Designing an antibody against tubulin-folding cofactor B

This site on tubulin-folding cofactor B, from rosids, mixes acidic and basic side chains with nonpolar groups and exposed loop backbone. A binder must complement both kinds of charge while compensating for the water it strips from polar atoms.

Target sequence: MYNGTFRKFKEKLASQNPSILESKISDHYMEDLCANIKVGDRCEVEPGEKRGVVKFVGRAQSLAPGFWVGVQYDEPLGKHDGMVKGTRYFDCPPLHGAMVRPDKVKVCIE

Starting antibody Fv: VH: EVQLLESGPELVRLGASVKVSCKASGYLLTNVYIYWVKQSHGKSLEWIGYISTLEGKPSYNQKFKGKATLTVDKSSSTAFMHLNSLTSEDSAVYYCARVEDDEDSDDEKMYWGQGTSVTVSS VL: DIVMTQAAPSVPVTPGESVSISCRSSKSLRKSRGGNRLYWFLQRPGQSPQLLIYRGSFLSSGVPDRFSGSGSGTAFTLRISKVEAEDVGVYYCMQGLHKPYTFGGGTKLDVK

A model of the two together, with the target as the first chain:
């Protein structure tokens, strides 16, 4: 019975981050953008064209519904080492890691 | 809480230069971006550019390249905007704003300075 | 440059009523399904701008939930339900998709 489980999930998210419930966020939010983003890709992240490497692509239950990209920046421009709110999404040096929405990520060929 | 304090009003001559400061109260442990915005009297807002507080790397609206120069003093948590070759069209209120990225959450916040009035007299 | 248009320069409203403010962009602001790079600001008389809505529909922290944003692509709406006297000011939309970031001309909310 998926409807009951989905309702409990939405209620838990609303209690942790009420603005997410108001934004109509689904579990598929920004999934389409992830087709072109793979772990290991070099990337730039908005704002500032922050350079780094993709370390994670997927849903991040501890953050919000939908898809996220974990990035290790080349410089200490991030906020953590790959662990966010007790959940480890990837590993990187301290202050080099960030979880961002996929629309902020531009994959670089070079 | 983060507050931004801009420098006081400026009355300057045609052709001169002015430097507006934007000082963050509290302290900055991570990279943030300081945006600069122009509002001419009775008109809408114009984005001038932004600058990274850690890298000191600016990005400009092409309209303001050559007119505005953005810099940061990391040790004092102060951003600066220098306007050169002032004309009457540069008379405006200039705002700085600190934008916290929505990294690790969907919650985006902005903190605005109180605005700096620049009046160019002939 | 992406041109942002707010067709109504001013809207009168009585406290307790609801109002909608429209904004159109010259190009789509949609990057993905449900993702739009559209922001709403309020500038109260004599004050700095204040962020209300980001990404088209996300309510900024501390903003009352009587404010909501909707729309997609090139047409966007800010809705204020049950308007209060403190809502007086000028409302601006802004696109954050392509540099240079650009603002609409503003819509003044005249609260009677």
């Amino acid at each position: 019975m998926y409807n009951g489980t989905f309702r409990k999930f939405k209620e838990k998210l609303a209690s942790q981050n009420p603005s997410i419930l108001e934004s109509k966020i689904s579990d598929h939010y920004m999934e389409d953008l992830c087709a072109n983003i793979k772990v290991g890709d070099r990337c730039e992240v908005e704002p500032g064209e922050k350079r780094g490497v993709v370390k994670f692509v997927g849903r991040a239950q501890s953050l919000a519904p939908g898809f996220w990209v974990g990035v290790q920046y080349d410089e200490p421009l991030g906020k953590h080492d790959g662990m966010v709110k007790g959940t480890r999404y990837f590993d990187c040096p301290p202050l080099h890691g960030a979880m961002v929405r996929p629309d902020k990520v531009k994959v670089c060929i070079e | 809480e983060v507050q931004l304090l801009e420098s006081g009003p400026e009355l300057v001559r045609l052709g001169a230069s002015v430097k507006v400061s934007c000082k963050a109260s509290g302290y900055l442990l991570t990279n943030v971006y300081i945006y600069w915005v122009k509002q001419s009297h009775g008109k809408s807002l114009e984005w001038i550019g932004y600058i990274s507080t850690l890298e000191g790397k600016p990005s400009y609206n092409q309209k303001f390249k050559g007119k505005a120069t953005l810099t940061v003093d990391k040790s004092s948590s102060t951003a600066f905007m220098h306007l050169n070759s002032l004309t009457s069209e540069d008379s405006a209120v200039y705002y700085c704003a600190r934008v916290e990225d929505d990294e690790d959450s969907d919650d985006e916040k902005m903190y605005w300075g109180q605005g700096t009035s620049v009046t160019v007299s002939s | 440059d992406i041109v942002m248009t707010q067709a109504a320069p001013s809207v009168p409203v009585t406290p307790g009523e609801s109002v909608s403010i429209s904004c159109r962009s010259s190009k789509s602001l949609r990057k993905s399904r449900g993702g739009n790079r559209l922001y709403w600001f309020l500038q109260r008389p004599g004050q700095s701008p204040q962020l209300l809505i980001y990404r088209g529909s996300f309510l900024s922290s501390g903003v009352p939930d009587r404010f909501s944003g909707s729309g997609s692509g090139t047409a966007f709406t800010l809705r204020i339900s049950k308007v209060e006297a403190e809502d007086v000011g000028v409302y601006y939309c802004m696109q954050g998709l392509h540099k240079p970031y650009t603002f609409g001309g503003g819509t003044k909310l005249d609260v009677k």

All structures here are predicted, and the binding outcomes are computed from their interfaces, not measured. The prefixes H: and L: mark the antibody's heavy and light chains, each numbered sequentially, and unprefixed residues belong to the target. The starting design is the first running best, and substitutions are carried forward only when they improve on the running best.

Round 1. Problem: Is predicted binding diminished in the variant with H:N31Y and L:K31H? Solution: Yes, greatly diminished. In CDR-H1, H:Tyr31 keeps the asparagine's contact with Leu77 and adds Lys50. In CDR-L1, the usually neutral histidine replaces a salt bridge to Glu46 with a hydrogen bond. The antibody shifts, and H:Tyr33 and H:Tyr50 lose their hydrogen bonds to the backbone of Pro47 and Gly48. That disruption may explain the drop, but neither substitution is tested alone.

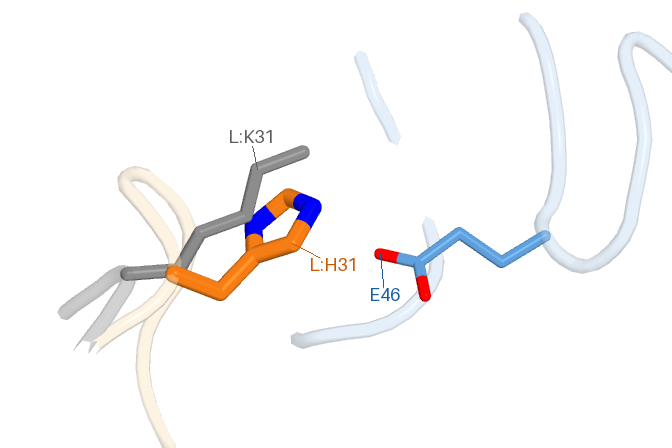
L:K31H near Glu46, with the old binder laid onto the new pose, the old side chain gray, the new one orange and the target blue. Only one of the repeated predictions is pictured each time, with dashes for its possible hydrogen bonds; the description keeps to bonds found in a majority of the models.

Round 2. Problem: Does H:Y35N leave the target bound more firmly than the running best does? Solution: No, about as firmly, by prediction. This CDR-H1 tyrosine only grazes Pro47, and asparagine makes no lasting contact, so the ring appears to contribute little at the interface.

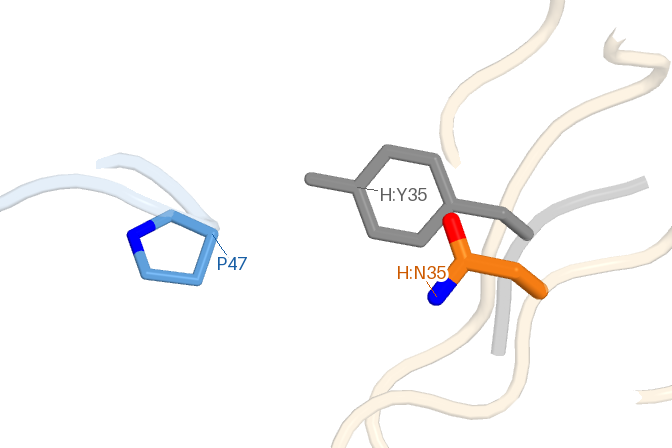
H:Y35N shown with Pro47.

Round 3. Problem: Assume L:L59R is introduced. Is binding predicted to drop? Solution: No, it is predicted to stay about level. The CDR-L2 leucine just brushes Ser19 and Glu22. Arginine could in principle pair with the glutamate, but it finds no stable partner.

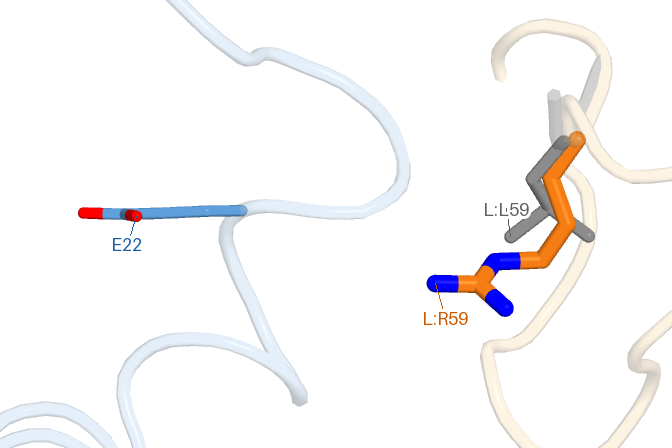
L:L59R shown with Glu22.

Round 4. Problem: Is modelled binding diminished in the H:E103Q variant? Solution: No, it is essentially undiminished. Neutralizing this CDR-H3 glutamate removes its salt bridge to Lys50, but glutamine retains the hydrogen bond to Tyr73 and adds a backbone hydrogen bond with Lys79. Elsewhere, L:Arg33 pairs with Asp32, which may help offset the loss.

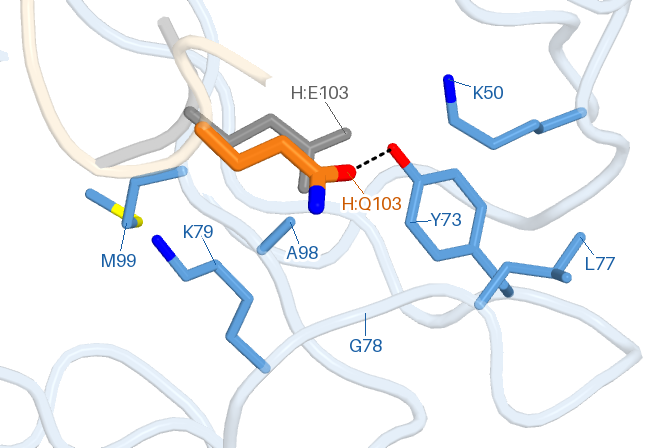
H:E103Q among Lys50, Tyr73, Lys79 and Ala98.

Round 5. Problem: Would L:S57Y hold the target more firmly than the running best does? Solution: No, the predicted hold is much the same. In CDR-L2, serine has no regular partner, whereas the longer tyrosine reaches Ser23. This small added contact is apparently too little to matter.

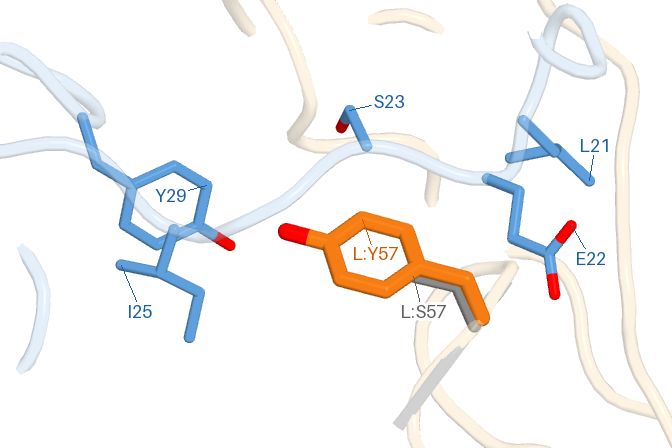
L:S57Y near Ser23, Ile25 and Tyr29.

Round 6. Problem: Suppose H:D101N and L:S32L are introduced. Is binding predicted to drop? Solution: No, it is predicted to hold roughly steady. The CDR-H3 residue gives up packing against Pro47 and only skims Lys79. The CDR-L1 residue leaves Leu33 and scarcely reaches Asp32, so its added hydrocarbon goes largely unused. A new salt bridge between L:Lys99 and Glu49 may compensate.

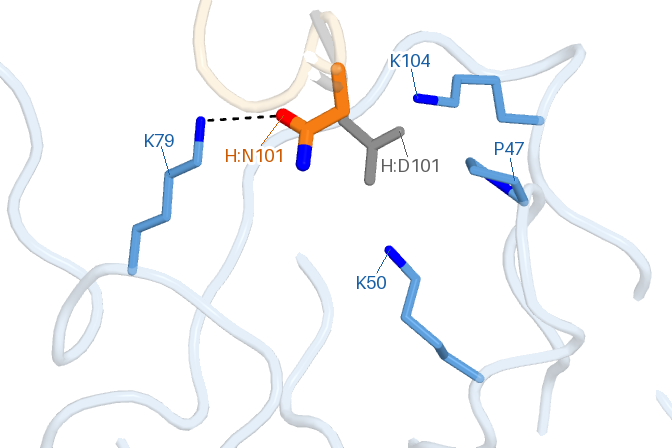
H:D101N with Pro47, Lys50, Lys79 and Lys104.

Round 7. Problem: Is computed binding diminished with L:S57E and L:F58I? Solution: No, it is about the same. In CDR-L2, L:Glu57 approaches Lys24 without forming a salt bridge. L:Phe58 rests against Ile25 and Tyr29, whereas isoleucine makes only glancing contact with Phe6 and Tyr29. The aromatic packing therefore seems dispensable in this combination.

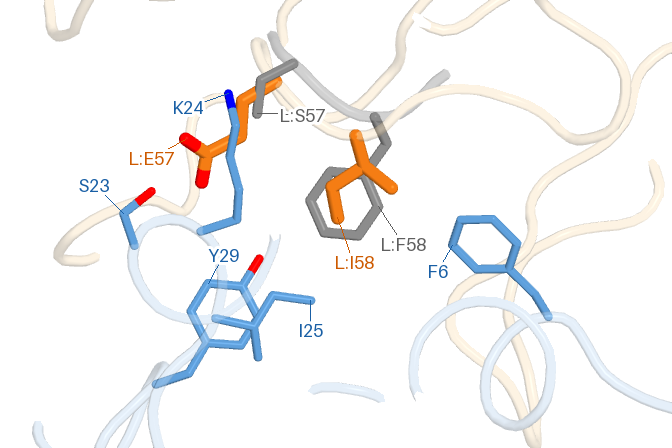
L:S57E and L:F58I with Phe6, Lys24, Ile25 and Tyr29.

Round 8. Problem: Does H:N31F leave the target bound more firmly than the running best does? Solution: No, less firmly in the prediction. Asparagine lies against Leu77, while phenylalanine moves onto Gly78 and Lys79. Together with round 1, this suggests that a bulky aromatic suits this CDR-H1 position less well than a small amide.

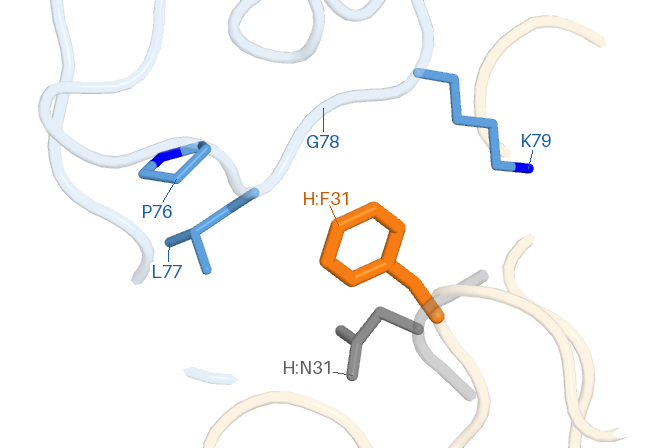
H:N31F near Leu77, Gly78 and Lys79, with the old binder laid onto the new pose.

Round 9. Problem: Assume H:D102W and L:K31R are introduced. Is binding predicted to drop? Solution: No, it is predicted to stay about level. Tryptophan forfeits this CDR-H3 position's salt bridge to Lys104. In CDR-L1, arginine trades the lysine's pairing with Glu46 for a hydrogen bond to the Asp103 backbone, while L:Lys99 pairs with Glu49. The lost bridges seem replaceable, perhaps because water competes well for these charges.

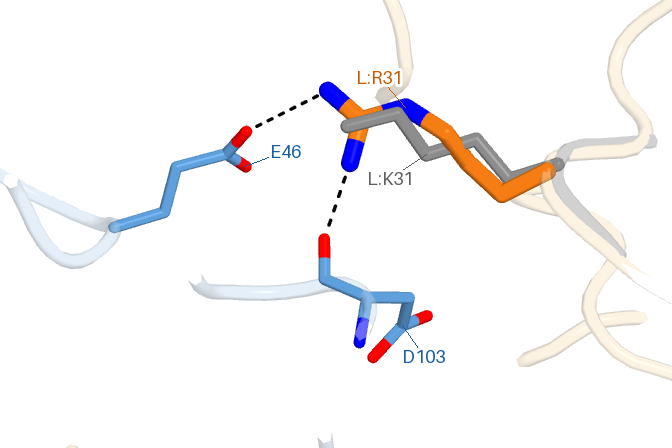
L:K31R with Glu46 and Asp103.

Round 10. Problem: Is predicted binding diminished in the L:R37K variant? Solution: Yes, diminished. In CDR-L1, arginine forms salt bridges with Glu46 and Asp103 and hydrogen-bonds to the Asp103 backbone. Lysine keeps only the Asp103 salt bridge. Since the charge is unchanged, the broad guanidinium group, which donates hydrogen bonds in several directions, probably matters.

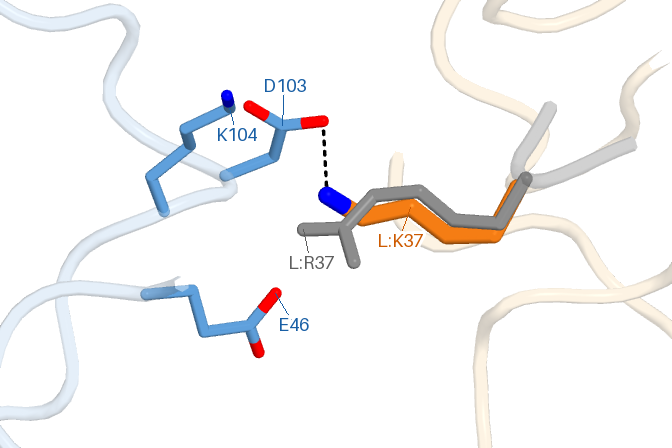
L:R37K with Glu46, Asp103 and Lys104.

Round 11. Problem: Do H:D104T and L:K99Y give a firmer hold than the running best has? Solution: No, the modelled hold is about equal. In CDR-H3, aspartate hydrogen-bonds to His80 and the Met99 backbone and touches Val84, whereas threonine lies against Lys79. In CDR-L3, tyrosine loses the lysine's faint contact with Glu49. The antibody repositions, shedding salt bridges to Lys50 and Lys104 and gaining packing at Pro76, Lys79 and Lys104. The contacts do not readily explain why these losses cost so little.

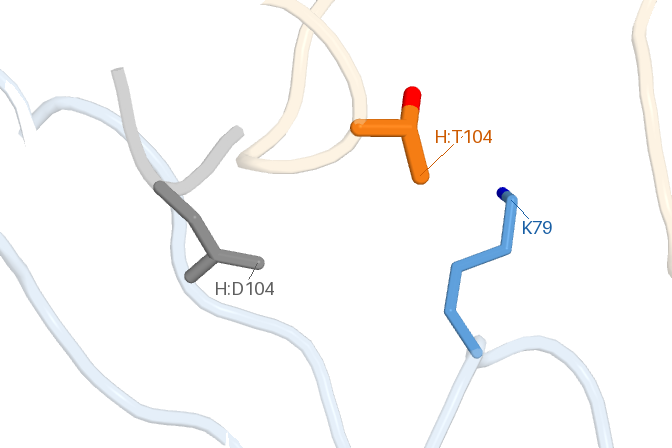
H:D104T near Lys79, with the old binder laid onto the new pose.

Round 12. Problem: Suppose H:Y33F is introduced. Is binding predicted to drop? Solution: No, little change is predicted. Removing this CDR-H1 hydroxyl eliminates the hydrogen bond to the Pro47 backbone, but the ring still covers Pro47 and Gly48. The hydroxyl thus appears optional.

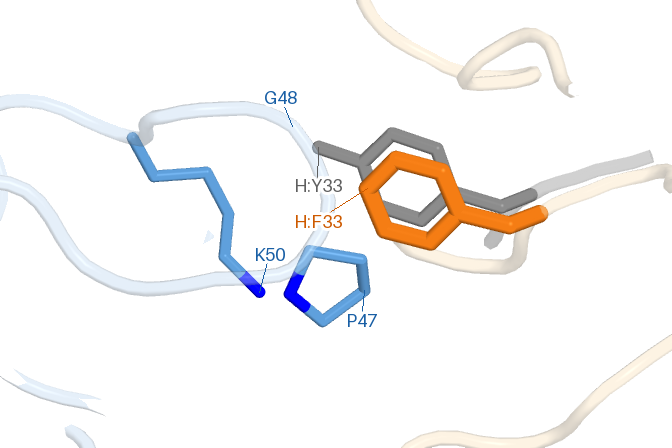
H:Y33F with Pro47, Gly48 and Lys50.

Round 13. Problem: Is computed binding diminished with H:E103D and L:G35V? Solution: No, it is enhanced, and this variant becomes the running best. The shorter CDR-H3 acid leaves Lys50 and Tyr73, stays against Val100 and pairs with Lys104. In CDR-L1, glycine hardly reaches Tyr29 and Met30, whereas valine nestles against both and against Asp103. Filling that space with a nonpolar group plausibly helps, as may the new salt bridge, but their contributions cannot be separated.

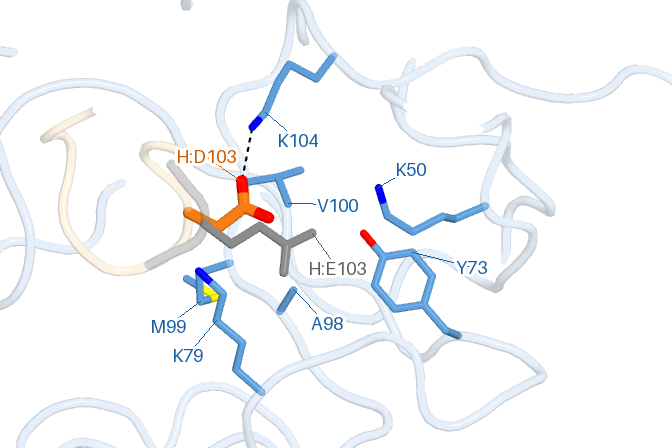
H:E103D among Lys50, Tyr73, Val100 and Lys104.

Round 14. Problem: Do H:Y33K and H:Y50P leave the target bound more firmly than the running best does? Solution: No, far less firmly, by prediction. Both tyrosines cover Pro47 and Gly48 and hydrogen-bond to that loop's backbone. H:Lys33 keeps Gly48 and pairs with Glu49, while H:Pro50, in CDR-H2, loses touch with the target. The antibody shifts and H:Asp103 parts from Lys104. New salt bridges apparently cannot replace the rings, and proline may also distort the antibody's backbone.

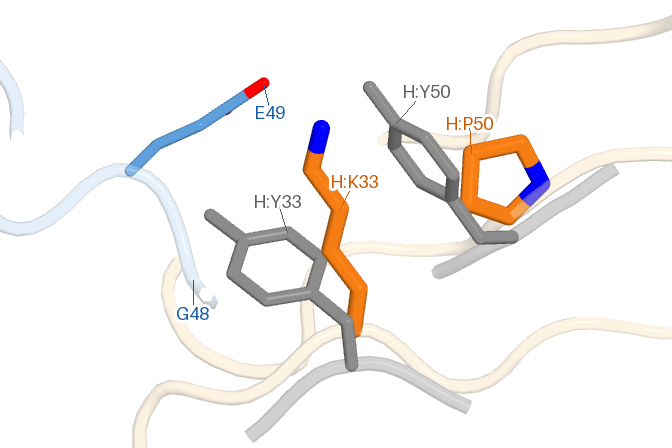
H:Y33K and H:Y50P near Gly48 and Glu49, with the old binder laid onto the new pose.

Round 15. Problem: Assume H:Y50E and L:V35S are introduced. Is binding predicted to drop? Solution: Yes, it is predicted to drop. Glutamate abandons the tyrosine's contacts with Pro47 and Gly48. Serine hydrogen-bonds to Asp103 but gives up the valine's packing against Tyr29 and Met30. The pose changes, bringing H:Glu55 near the similarly charged Glu75. Lost nonpolar contact at either position could be responsible.

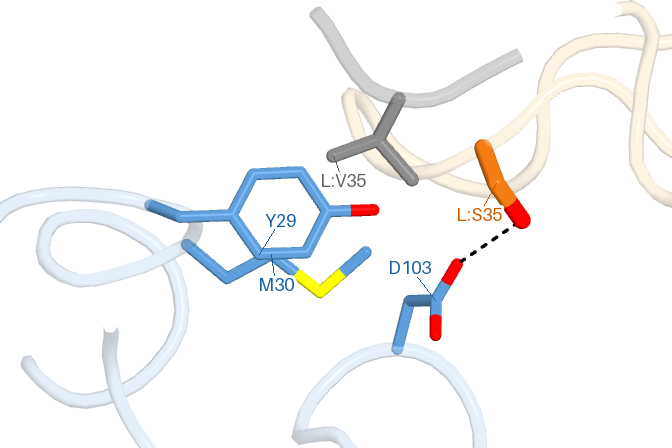
L:V35S with Tyr29, Met30 and Asp103.

Round 16. Problem: Is modelled binding diminished in the H:Y50H variant? Solution: Yes, diminished. Histidine touches Gly48 and hydrogen-bonds to Glu49, but lacks the tyrosine's Pro47 contact and its bond to the Gly48 backbone. The antibody moves, separating H:Asp103 from Lys104. This lone substitution suggests that H:Tyr50 helps set the pose, consistent with rounds 14 and 15.

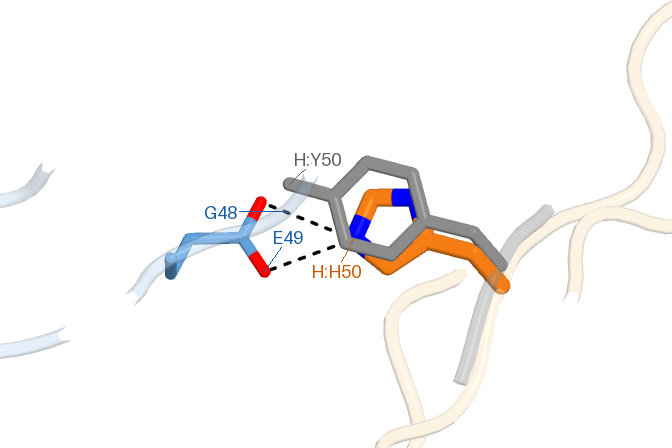
H:Y50H near Gly48 and Glu49, with the old binder laid onto the new pose.

Round 17. Problem: Would L:F58R hold the target more firmly than the running best does? Solution: Yes, more firmly in the prediction, so it is carried forward. In CDR-L2, arginine keeps the phenylalanine's contact with Ile25, loses Tyr29 and sits near Arg101, where like charges would ordinarily repel. L:Arg55 gains packing against Met30, which may help, but the contacts do not fully explain the improvement.

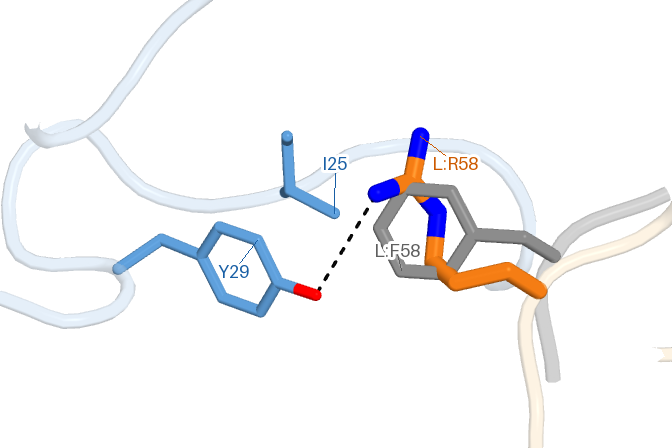
L:F58R with Ile25 and Tyr29.

The overall best design carries H:E103D, L:G35V and L:F58R. It is predicted to bind far better than the starting antibody, and its interface is modelled with confidence.

Final antibody Fv: VH: EVQLLESGPELVRLGASVKVSCKASGYLLTNVYIYWVKQSHGKSLEWIGYISTLEGKPSYNQKFKGKATLTVDKSSSTAFMHLNSLTSEDSAVYYCARVEDDDDSDDEKMYWGQGTSVTVSS VL: DIVMTQAAPSVPVTPGESVSISCRSSKSLRKSRGVNRLYWFLQRPGQSPQLLIYRGSRLSSGVPDRFSGSGSGTAFTLRISKVEAEDVGVYYCMQGLHKPYTFGGGTKLDVK

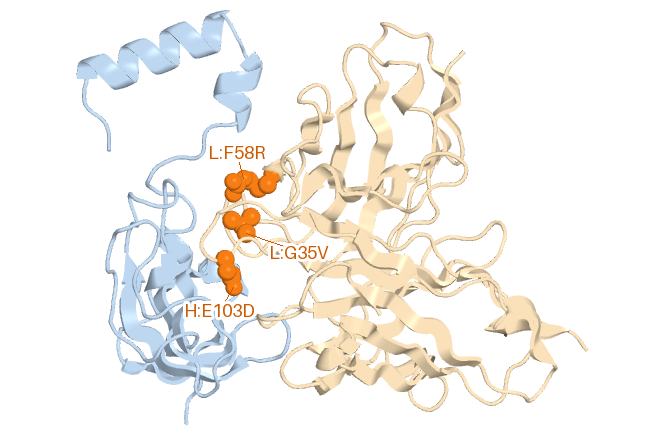
The whole final complex, with the target pale blue, the antibody pale orange and the side chains from H:E103D, L:G35V and L:F58R as orange spheres.

The predictions favor aromatic rings over the target's Pro47 and Gly48: tyrosine at H:50, and tyrosine or phenylalanine at H:33. A small amide suits H:31, beside Leu77. An acidic CDR-H3 meets the target's basic residues, with H:Asp101 pairing with Lys79, H:Asp102 and H:Asp103 with Lys104, and H:Asp106 with Arg101, while H:Asp104 bonds to His80 and Met99. Several variants lacking one of this loop's acids nevertheless hold level.

On the light chain, the predictions favor arginine at L:37 to span Glu46 and Asp103, with L:Arg55 also engaging Asp103. They favor a compact nonpolar valine at L:35 against Tyr29 and Met30, at least alongside H:Asp103, and arginine at L:58 beside Ile25. They argue against bulky aromatics at H:31, lysine at L:37, and giving up H:Tyr50, even when new polar contacts appear in exchange.